The target was an HPF/RaiA family ribosome-associated protein from Acetobacteraceae.

Target sequence: MQVQVNTDNDTNGSAALVERVQEKVEGQLGRFAQHLTRVEVHINDVNAEKGGTDKRCMIEARPSNAKPMAVTHEADTVKQALLGALQKASRQLDSALGKRMDRKGAESIRAHDPG

Starting minibinder sequence: QKEKKLKKVKKLEKKYLKKFETLYKEGKISKEEKGVYKAMMYIFYNAIKNGKNYKELLERYARDYPVFREFYKEFKKIQ

Predicted structure:
Amino acid sequence: MQVQVNTDNDTNGSAALVERVQEKVEGQLGRFAQHLTRVEVHINDVNAEKGGTDKRCMIEARPSNAKPMAVTHEADTVKQALLGALQKASRQLDSALGKRMDRKGAESIRAHDPG
Amino acid sequence: QKEKKLKKVKKLEKKYLKKFETLYKEGKISKEEKGVYKAMMYIFYNAIKNGKNYKELLERYARDYPVFREFYKEFKKIQ
Repeated sequence: MQVQVNTDNDTNGSAALVERVQEKVEGQLGRFAQHLTRVEVHINDVNAEKGGTDKRCMIEARPSNAKPMAVTHEADTVKQALLGALQKASRQLDSALGKRMDRKGAESIRAHDPG
Repeated sequence: QKEKKLKKVKKLEKKYLKKFETLYKEGKISKEEKGVYKAMMYIFYNAIKNGKNYKELLERYARDYPVFREFYKEFKKIQ
């Protein structure tokens, strides 16, 4: 799964930010990696005259055998915009690709999420 | 001059932002799609403004999203 990070200016595009974004994408979308060829992340300042959220994250995910899907989220910070967009992308990918079951059948022996 | 081109592009951007809103009100696109198209328009305009590689972005958007195919045709007439 390739992760591309694009920004609207150098302030949003530092190497450290790119690395953190790639880590967050892998953490949230990594379970879909076998079904995705590419994830593109766009982070932009939102310059509204009346104020509002300061950041927007758009994520475009490219499944191997389906149309690309895209989501946006706006928030006060890059982190919040990114995490919100990742949650939306995860939900859409679950819906589009989601035959994910704990086991084949109706039984679940143990959840991997301890808490 | 670059400033005149950007003003024409901004005018075209405003036209299509209104179009996205109209399509949403007519039920032809979802709220999520409207938000995505607005974000894509902003990404594209900023790429032009900052001298970044906007051609790859626009070609991909025009390929994958029909509303941007129309925008692309009008944008080419500006230059």

All structures and binding outcomes described here were computed, and none was measured.

The first round changed the binder's alanine 39 to serine and aspartate 64 to glutamate, and the predicted effect was detrimental. Ala39, in the second helix, had rested against target Arg56 and Met58. Serine kept Met58 and added a hydrogen bond to target Thr72, but lost Arg56. In the third helix, Glu64 preserved the salt bridge to target Arg62 but gave up aspartate's packing against Pro68. The new hydrogen bond apparently did not repay the lost packing. Neither mutation was kept.

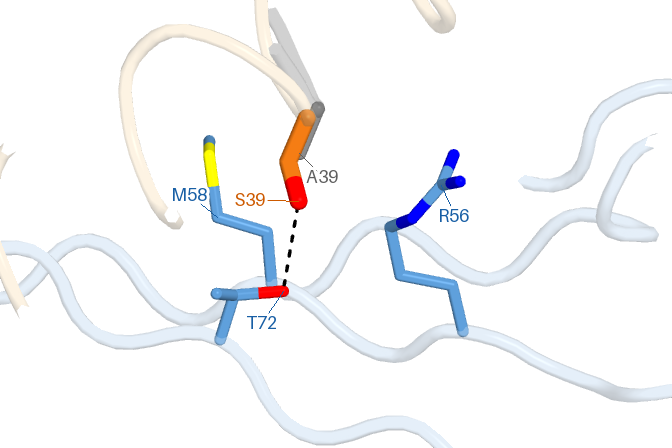
Alanine 39 to serine near target Arg56, Met58 and Thr72, with the old side chain gray, the new one orange and target residues blue. These views use one predicted model apiece and draw its polar contacts as dashes; the text goes by what most predictions agree on, which may be fewer bonds.

With tyrosine 42 to histidine, asparagine 50 to arginine and glutamate 59 to lysine, the predicted binding outlook was positive. In the second helix, His42 still lay against target Arg56 and now hydrogen-bonded to Asn44, which tyrosine had only leaned on. Asn50 had grazed target Asp8, whereas the longer arginine hydrogen-bonded to the backbone of Thr7 and Asp8 and lay along Asp8 and Asn9. Lys59 made no lasting contact. The added polar contacts plausibly helped, and all three mutations were carried forward.

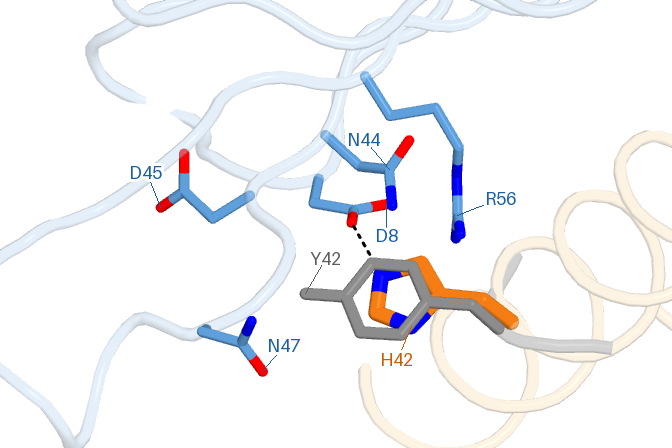
Tyrosine 42 to histidine, with target Asp8, Asn44 and Arg56.

Under valine 36 to alanine, arginine 50 to valine and aspartate 64 to histidine, the interface was predicted to weaken. Val36, in the second helix, had covered target Ala70, Val71 and Thr72, but alanine reached only Ala70. Val50 let go of the target's Asp8 loop. His64 still met target Pro68 but lost the salt bridge to Arg62. The binder's Glu32 also lost its bonds to target Thr72 and Lys88. These losses could not be weighed separately, and the round two design stayed ahead.

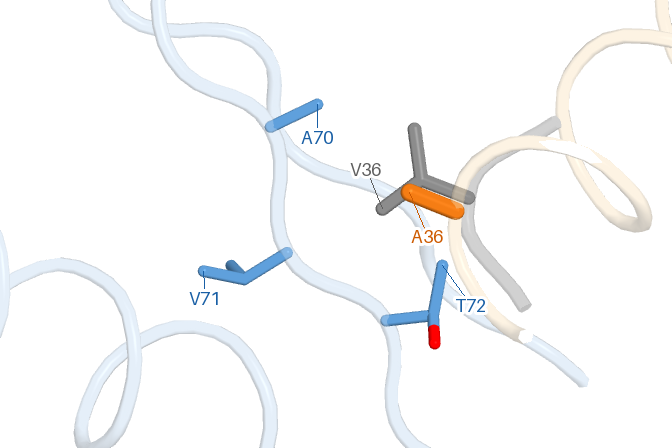
Valine 36 to alanine, facing target Ala70, Val71 and Thr72.

For asparagine 46 to lysine with arginine 50 to asparagine, predicted binding was about level with the best design so far. Lys46, in the second helix, turned a hydrogen bond to target Asp8 into a salt bridge. Asn50 lost arginine's hold on that loop, and the binder's His42 came away from target Arg56. One positive charge near Asp8 may have stood in for another. The pair was not adopted.

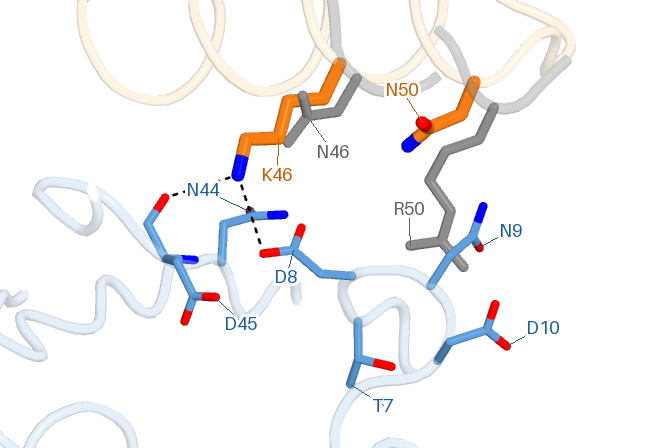
Arginine 50 to asparagine and asparagine 46 to lysine, beside target Thr7, Asp8 and Asn9.

A variant carrying valine 36 to alanine, leucine 58 to valine and tyrosine 61 to phenylalanine was modelled as engaging the target less strongly. Ala36 again reached only target Ala70, and the binder's Glu32 lost its salt bridge to target Lys88. In the third helix, Phe61 dropped tyrosine's faint contact with target His42 and Met58. Binder position 58 had no persistent contact either way, so any effect there was presumably indirect. The variant was set aside.

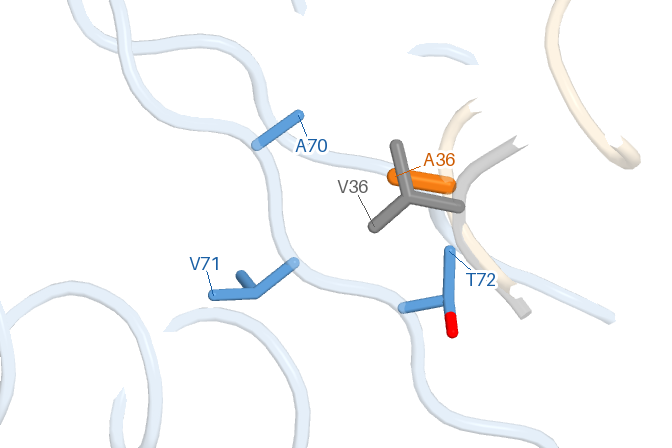
Valine 36 to alanine, with the target strand from Ala70 to Thr72.

Alanine 39 to leucine with methionine 40 to lysine was predicted to be strongly detrimental. Leu39 kept target Arg56 and Met58 and added Thr72. Lys40 stayed against target Met58 and formed a salt bridge with Glu60, while the binder's Arg60 lost its own bridge to that glutamate. Extra contacts were thus no guarantee of improvement. Leucine may have crowded a snug site, or lysine may have carried a charge into nonpolar packing. Both were discarded.

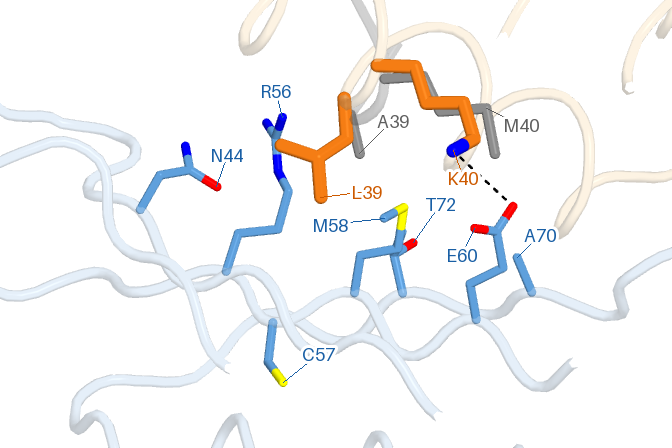
Alanine 39 to leucine and methionine 40 to lysine, near target Arg56, Met58, Glu60 and Thr72.

The next round combined glutamate 32 to isoleucine, methionine 40 to proline, arginine 50 to leucine and aspartate 64 to tyrosine, and the computed outlook was sharply negative. The binder could not be placed reliably, so its new contacts were unknown. The replaced side chains had met target Thr72 and Lys88, Met58, the Asp8 loop and Arg62, respectively. Proline also lacks the backbone hydrogen that a helix needs, and may have distorted the second helix. None was retained.

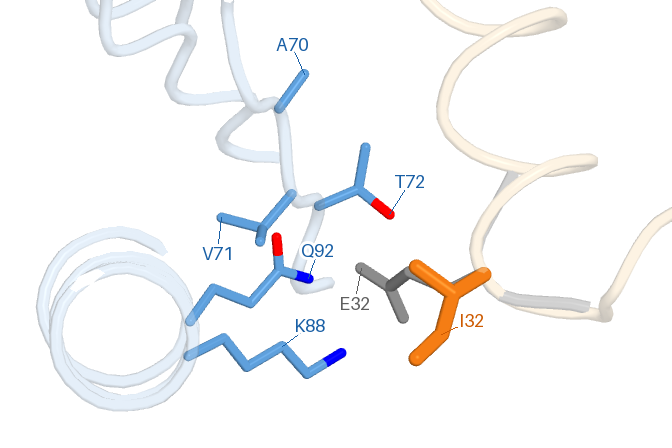
Glutamate 32 to isoleucine, laid onto the earlier design's pose near target Thr72 and Lys88.

Under glutamate 32 to aspartate and alanine 39 to leucine, the interface was expected to become much weaker. Again no dependable binding arrangement emerged. Aspartate keeps the charge but is shorter, and might not have spanned the distance from the second helix to target Thr72 and Lys88. Leucine again put bulk where alanine had fitted against target Arg56 and Met58. The pair was dropped.

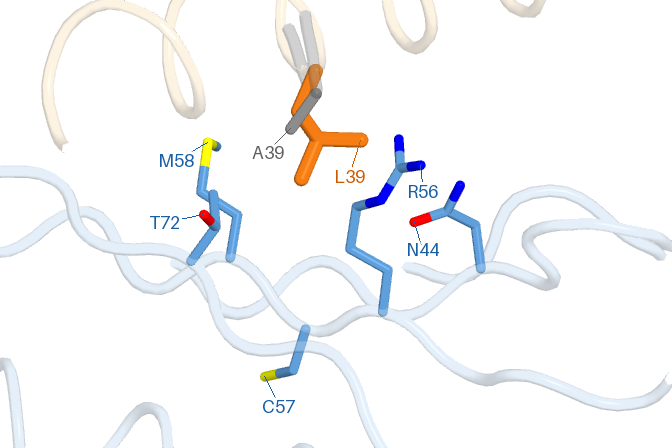
Alanine 39 to leucine, near target Arg56, Met58 and Thr72.

For glutamate 32 to glutamine, alanine 39 to leucine and tyrosine 65 to phenylalanine, predicted binding fell far below the best design so far. The binder's placement was too uncertain to read contacts. Glutamine removed the charge that had paired with target Lys88. Tyr65, in a loop after the third helix, had lain against target Glu60 and Pro68 and hydrogen-bonded to Glu60, using a hydroxyl that phenylalanine lacks. This variant was also rejected. Leu39 had now featured in three large setbacks, though never alone.

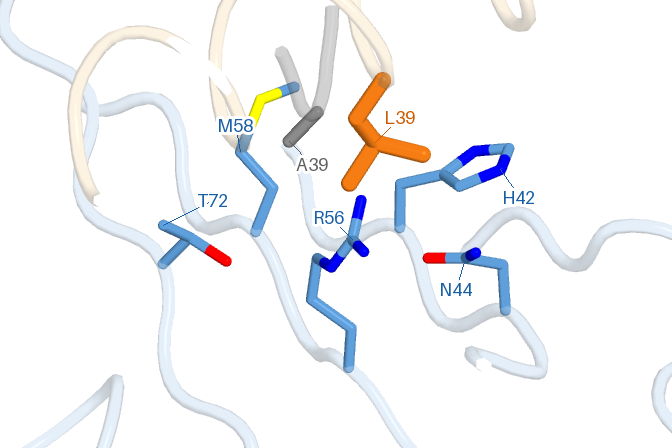
Alanine 39 to leucine, with target His42, Asn44, Arg56 and Met58.

The variant with glutamate 32 to glutamine and tyrosine 65 to lysine was predicted to engage the target far less strongly. It too lacked a trustworthy placement, even with Ala39 intact. Lysine might in principle pair with target Glu60, but it offers no flat ring to set against Pro68. Loss of that ring, of the Glu32 charge, or of both could have been responsible, and neither mutation was kept.

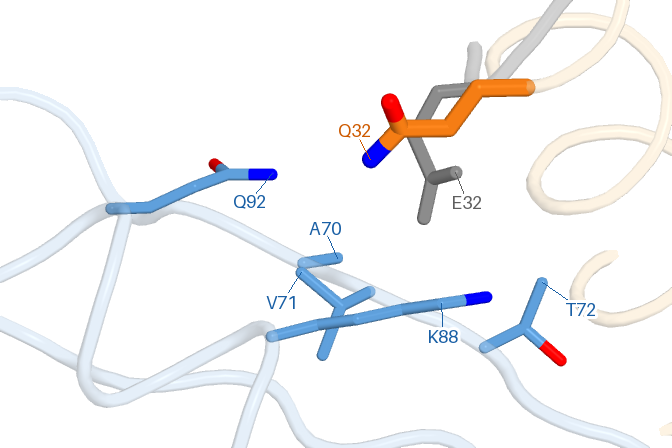
Glutamate 32 to glutamine, near target Thr72, Lys88 and Gln92.

Together, glutamate 13 to arginine, glycine 35 to aspartate, histidine 42 to tyrosine and arginine 50 to lysine were judged inconsequential for predicted binding. Position 13, in the first helix, stayed clear of the target, and Asp35, like glycine, only brushed target Thr72. Tyr42 kept target Arg56 but lost the hydrogen bond to Asn44. The binder's Lys50 held target Asp8 through packing, a backbone hydrogen bond and a salt bridge. Notably, Glu32 lost its bonds to target Thr72 and Lys88 at no evident net cost. The round two design remained in place.

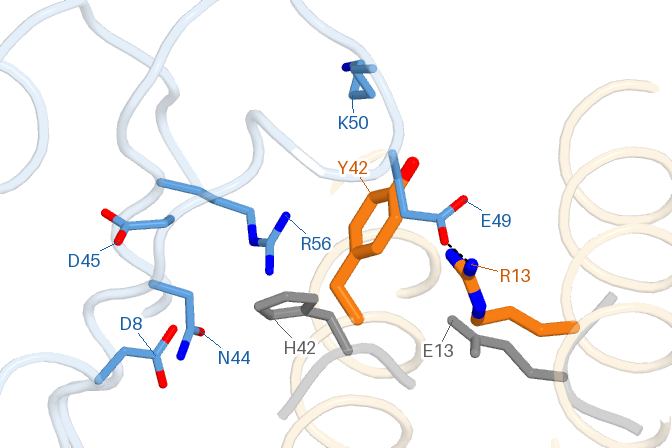
Histidine 42 to tyrosine and glutamate 13 to arginine, with target Asp8, Asn44 and Arg56.

With isoleucine 43 to leucine and arginine 50 to alanine, the modelled outlook was negative. Leu43, in the second helix, met target His42 and Met58 just as isoleucine had, although its different branching may have fitted less well. Ala50 lost the target's Asp8 loop, and the binder's Tyr65 stopped packing against target Glu60. Either mutation could have contributed, and both were left behind.

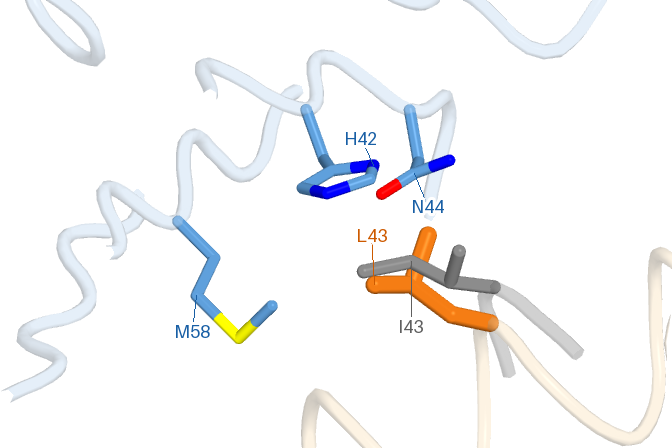
Isoleucine 43 to leucine, with target His42, Asn44 and Met58.

Under glycine 35 to aspartate, valine 36 to alanine, isoleucine 48 to valine and tyrosine 61 to phenylalanine, the interface was predicted to strengthen. Asp35 brushed target Thr72, Ala36 reached only Ala70, Val48 stayed out of contact, and Phe61 grazed target His42 and Glu60. The binder's Arg60 gained packing against target Glu40, but Ala39 lost target Met58 and Glu32 lost Thr72 and Lys88. These contacts did not readily explain the gain. Ala36 and Phe61 had both been in a setback in round five, so their surroundings seemed to matter. All four mutations were carried forward.

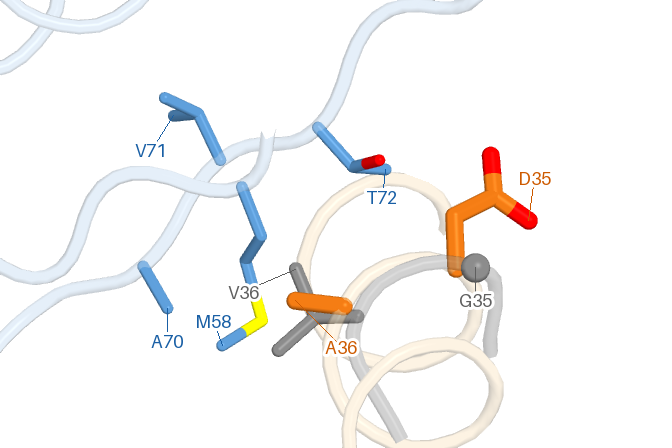
Valine 36 to alanine and glycine 35 to aspartate, near target Met58, Ala70 and Thr72.

For glutamine 1 to serine with methionine 41 to glycine, predicted binding improved on the best design so far. Neither the binder's first residue nor position 41, in the second helix, held a lasting target contact before or after, so the contacts offered no explanation. Both mutations were adopted.

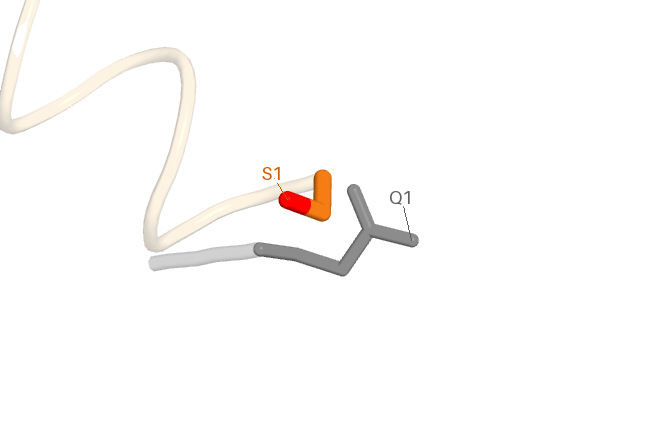
Glutamine 1 to serine, with no target residue close enough to be drawn.

A variant with lysine 19 to phenylalanine and arginine 50 to asparagine was computed to engage the target about as strongly as the best design so far. Position 19, in the first helix, remained off the interface. Asn50 gave up arginine's packing and backbone hydrogen bond at target Asp8, while the binder's Lys52 gained a hydrogen bond to the backbone of target Thr7. As in round four, another residue may have compensated. Neither mutation was taken up.

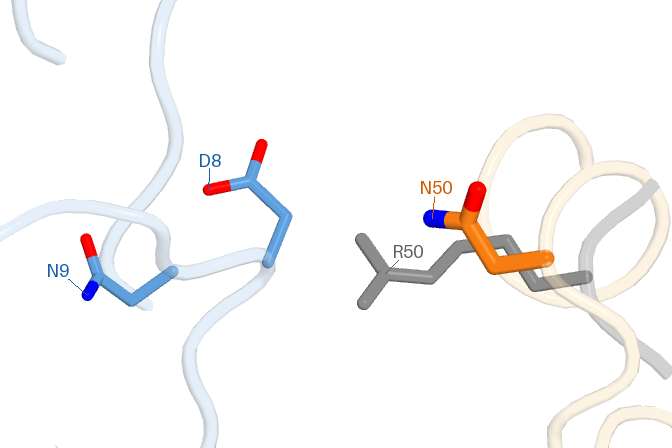
Arginine 50 to asparagine, beside target Asp8 and Asn9.

Glutamate 13 to valine, lysine 34 to arginine and glycine 51 to asparagine were together predicted to be inconsequential. These positions, in the first helix, the second helix and the following loop, had no sustained contact with the target in either form. The mutations were not retained.

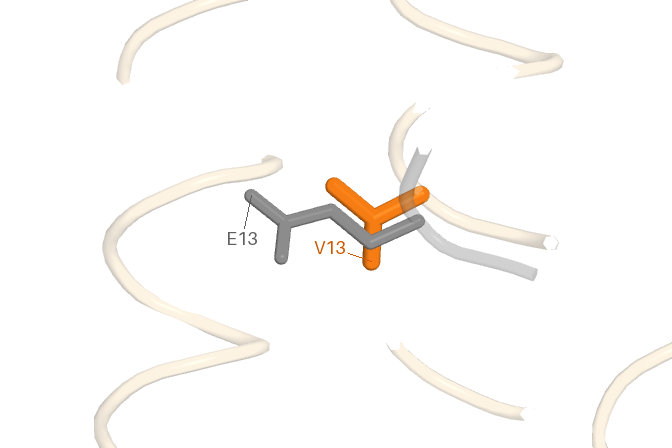
Glutamate 13 to valine, with no target residue near enough to appear.

The best design overall came from round fourteen and combined the mutations of rounds two, thirteen and fourteen. It was predicted to bind far better than the starting design, with a confidently modelled interface.

Final sequence: SKEKKLKKVKKLEKKYLKKFETLYKEGKISKEEKDAYKAMGHIFYNAVKRGKNYKELLKRFARDYPVFREFYKEFKKIQ

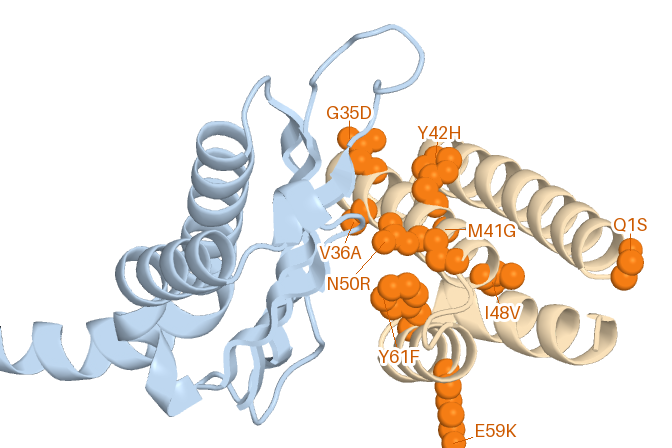
The final complex, with the target pale blue, the binder pale orange and side chains that differ from the start as orange spheres.

Since mutations always came in groups, the preferences of single positions remained inferences. The predictions favored a compact nonpolar face on the binder's second helix: Ala36 against target Ala70, a small Ala39 against Arg56, Met40 against Met58, and Ile43 against His42 and Met58. Toward the helix's end, they favored a long, positive side chain such as Arg50 reaching target Asp8, although asparagine was tolerated when a neighbor engaged that loop.

Around the third helix, the predictions favored matched charges backed by packing. The binder's Arg60 paired with target Glu60 and lay against Glu40, Asp64 paired with Arg62 beside Pro68, and Tyr65 offered a ring to Pro68 and a hydroxyl to Glu60. Binder Glu32 seemed worth keeping, since every replacement came with an unreliable placement, although its own contacts proved dispensable. The changes to avoid, each seen only in variants predicted to be weaker, were serine or leucine at 39, lysine or proline at 40, leucine at 43, aliphatic side chains at 50, and replacement of Asp64 or Tyr65.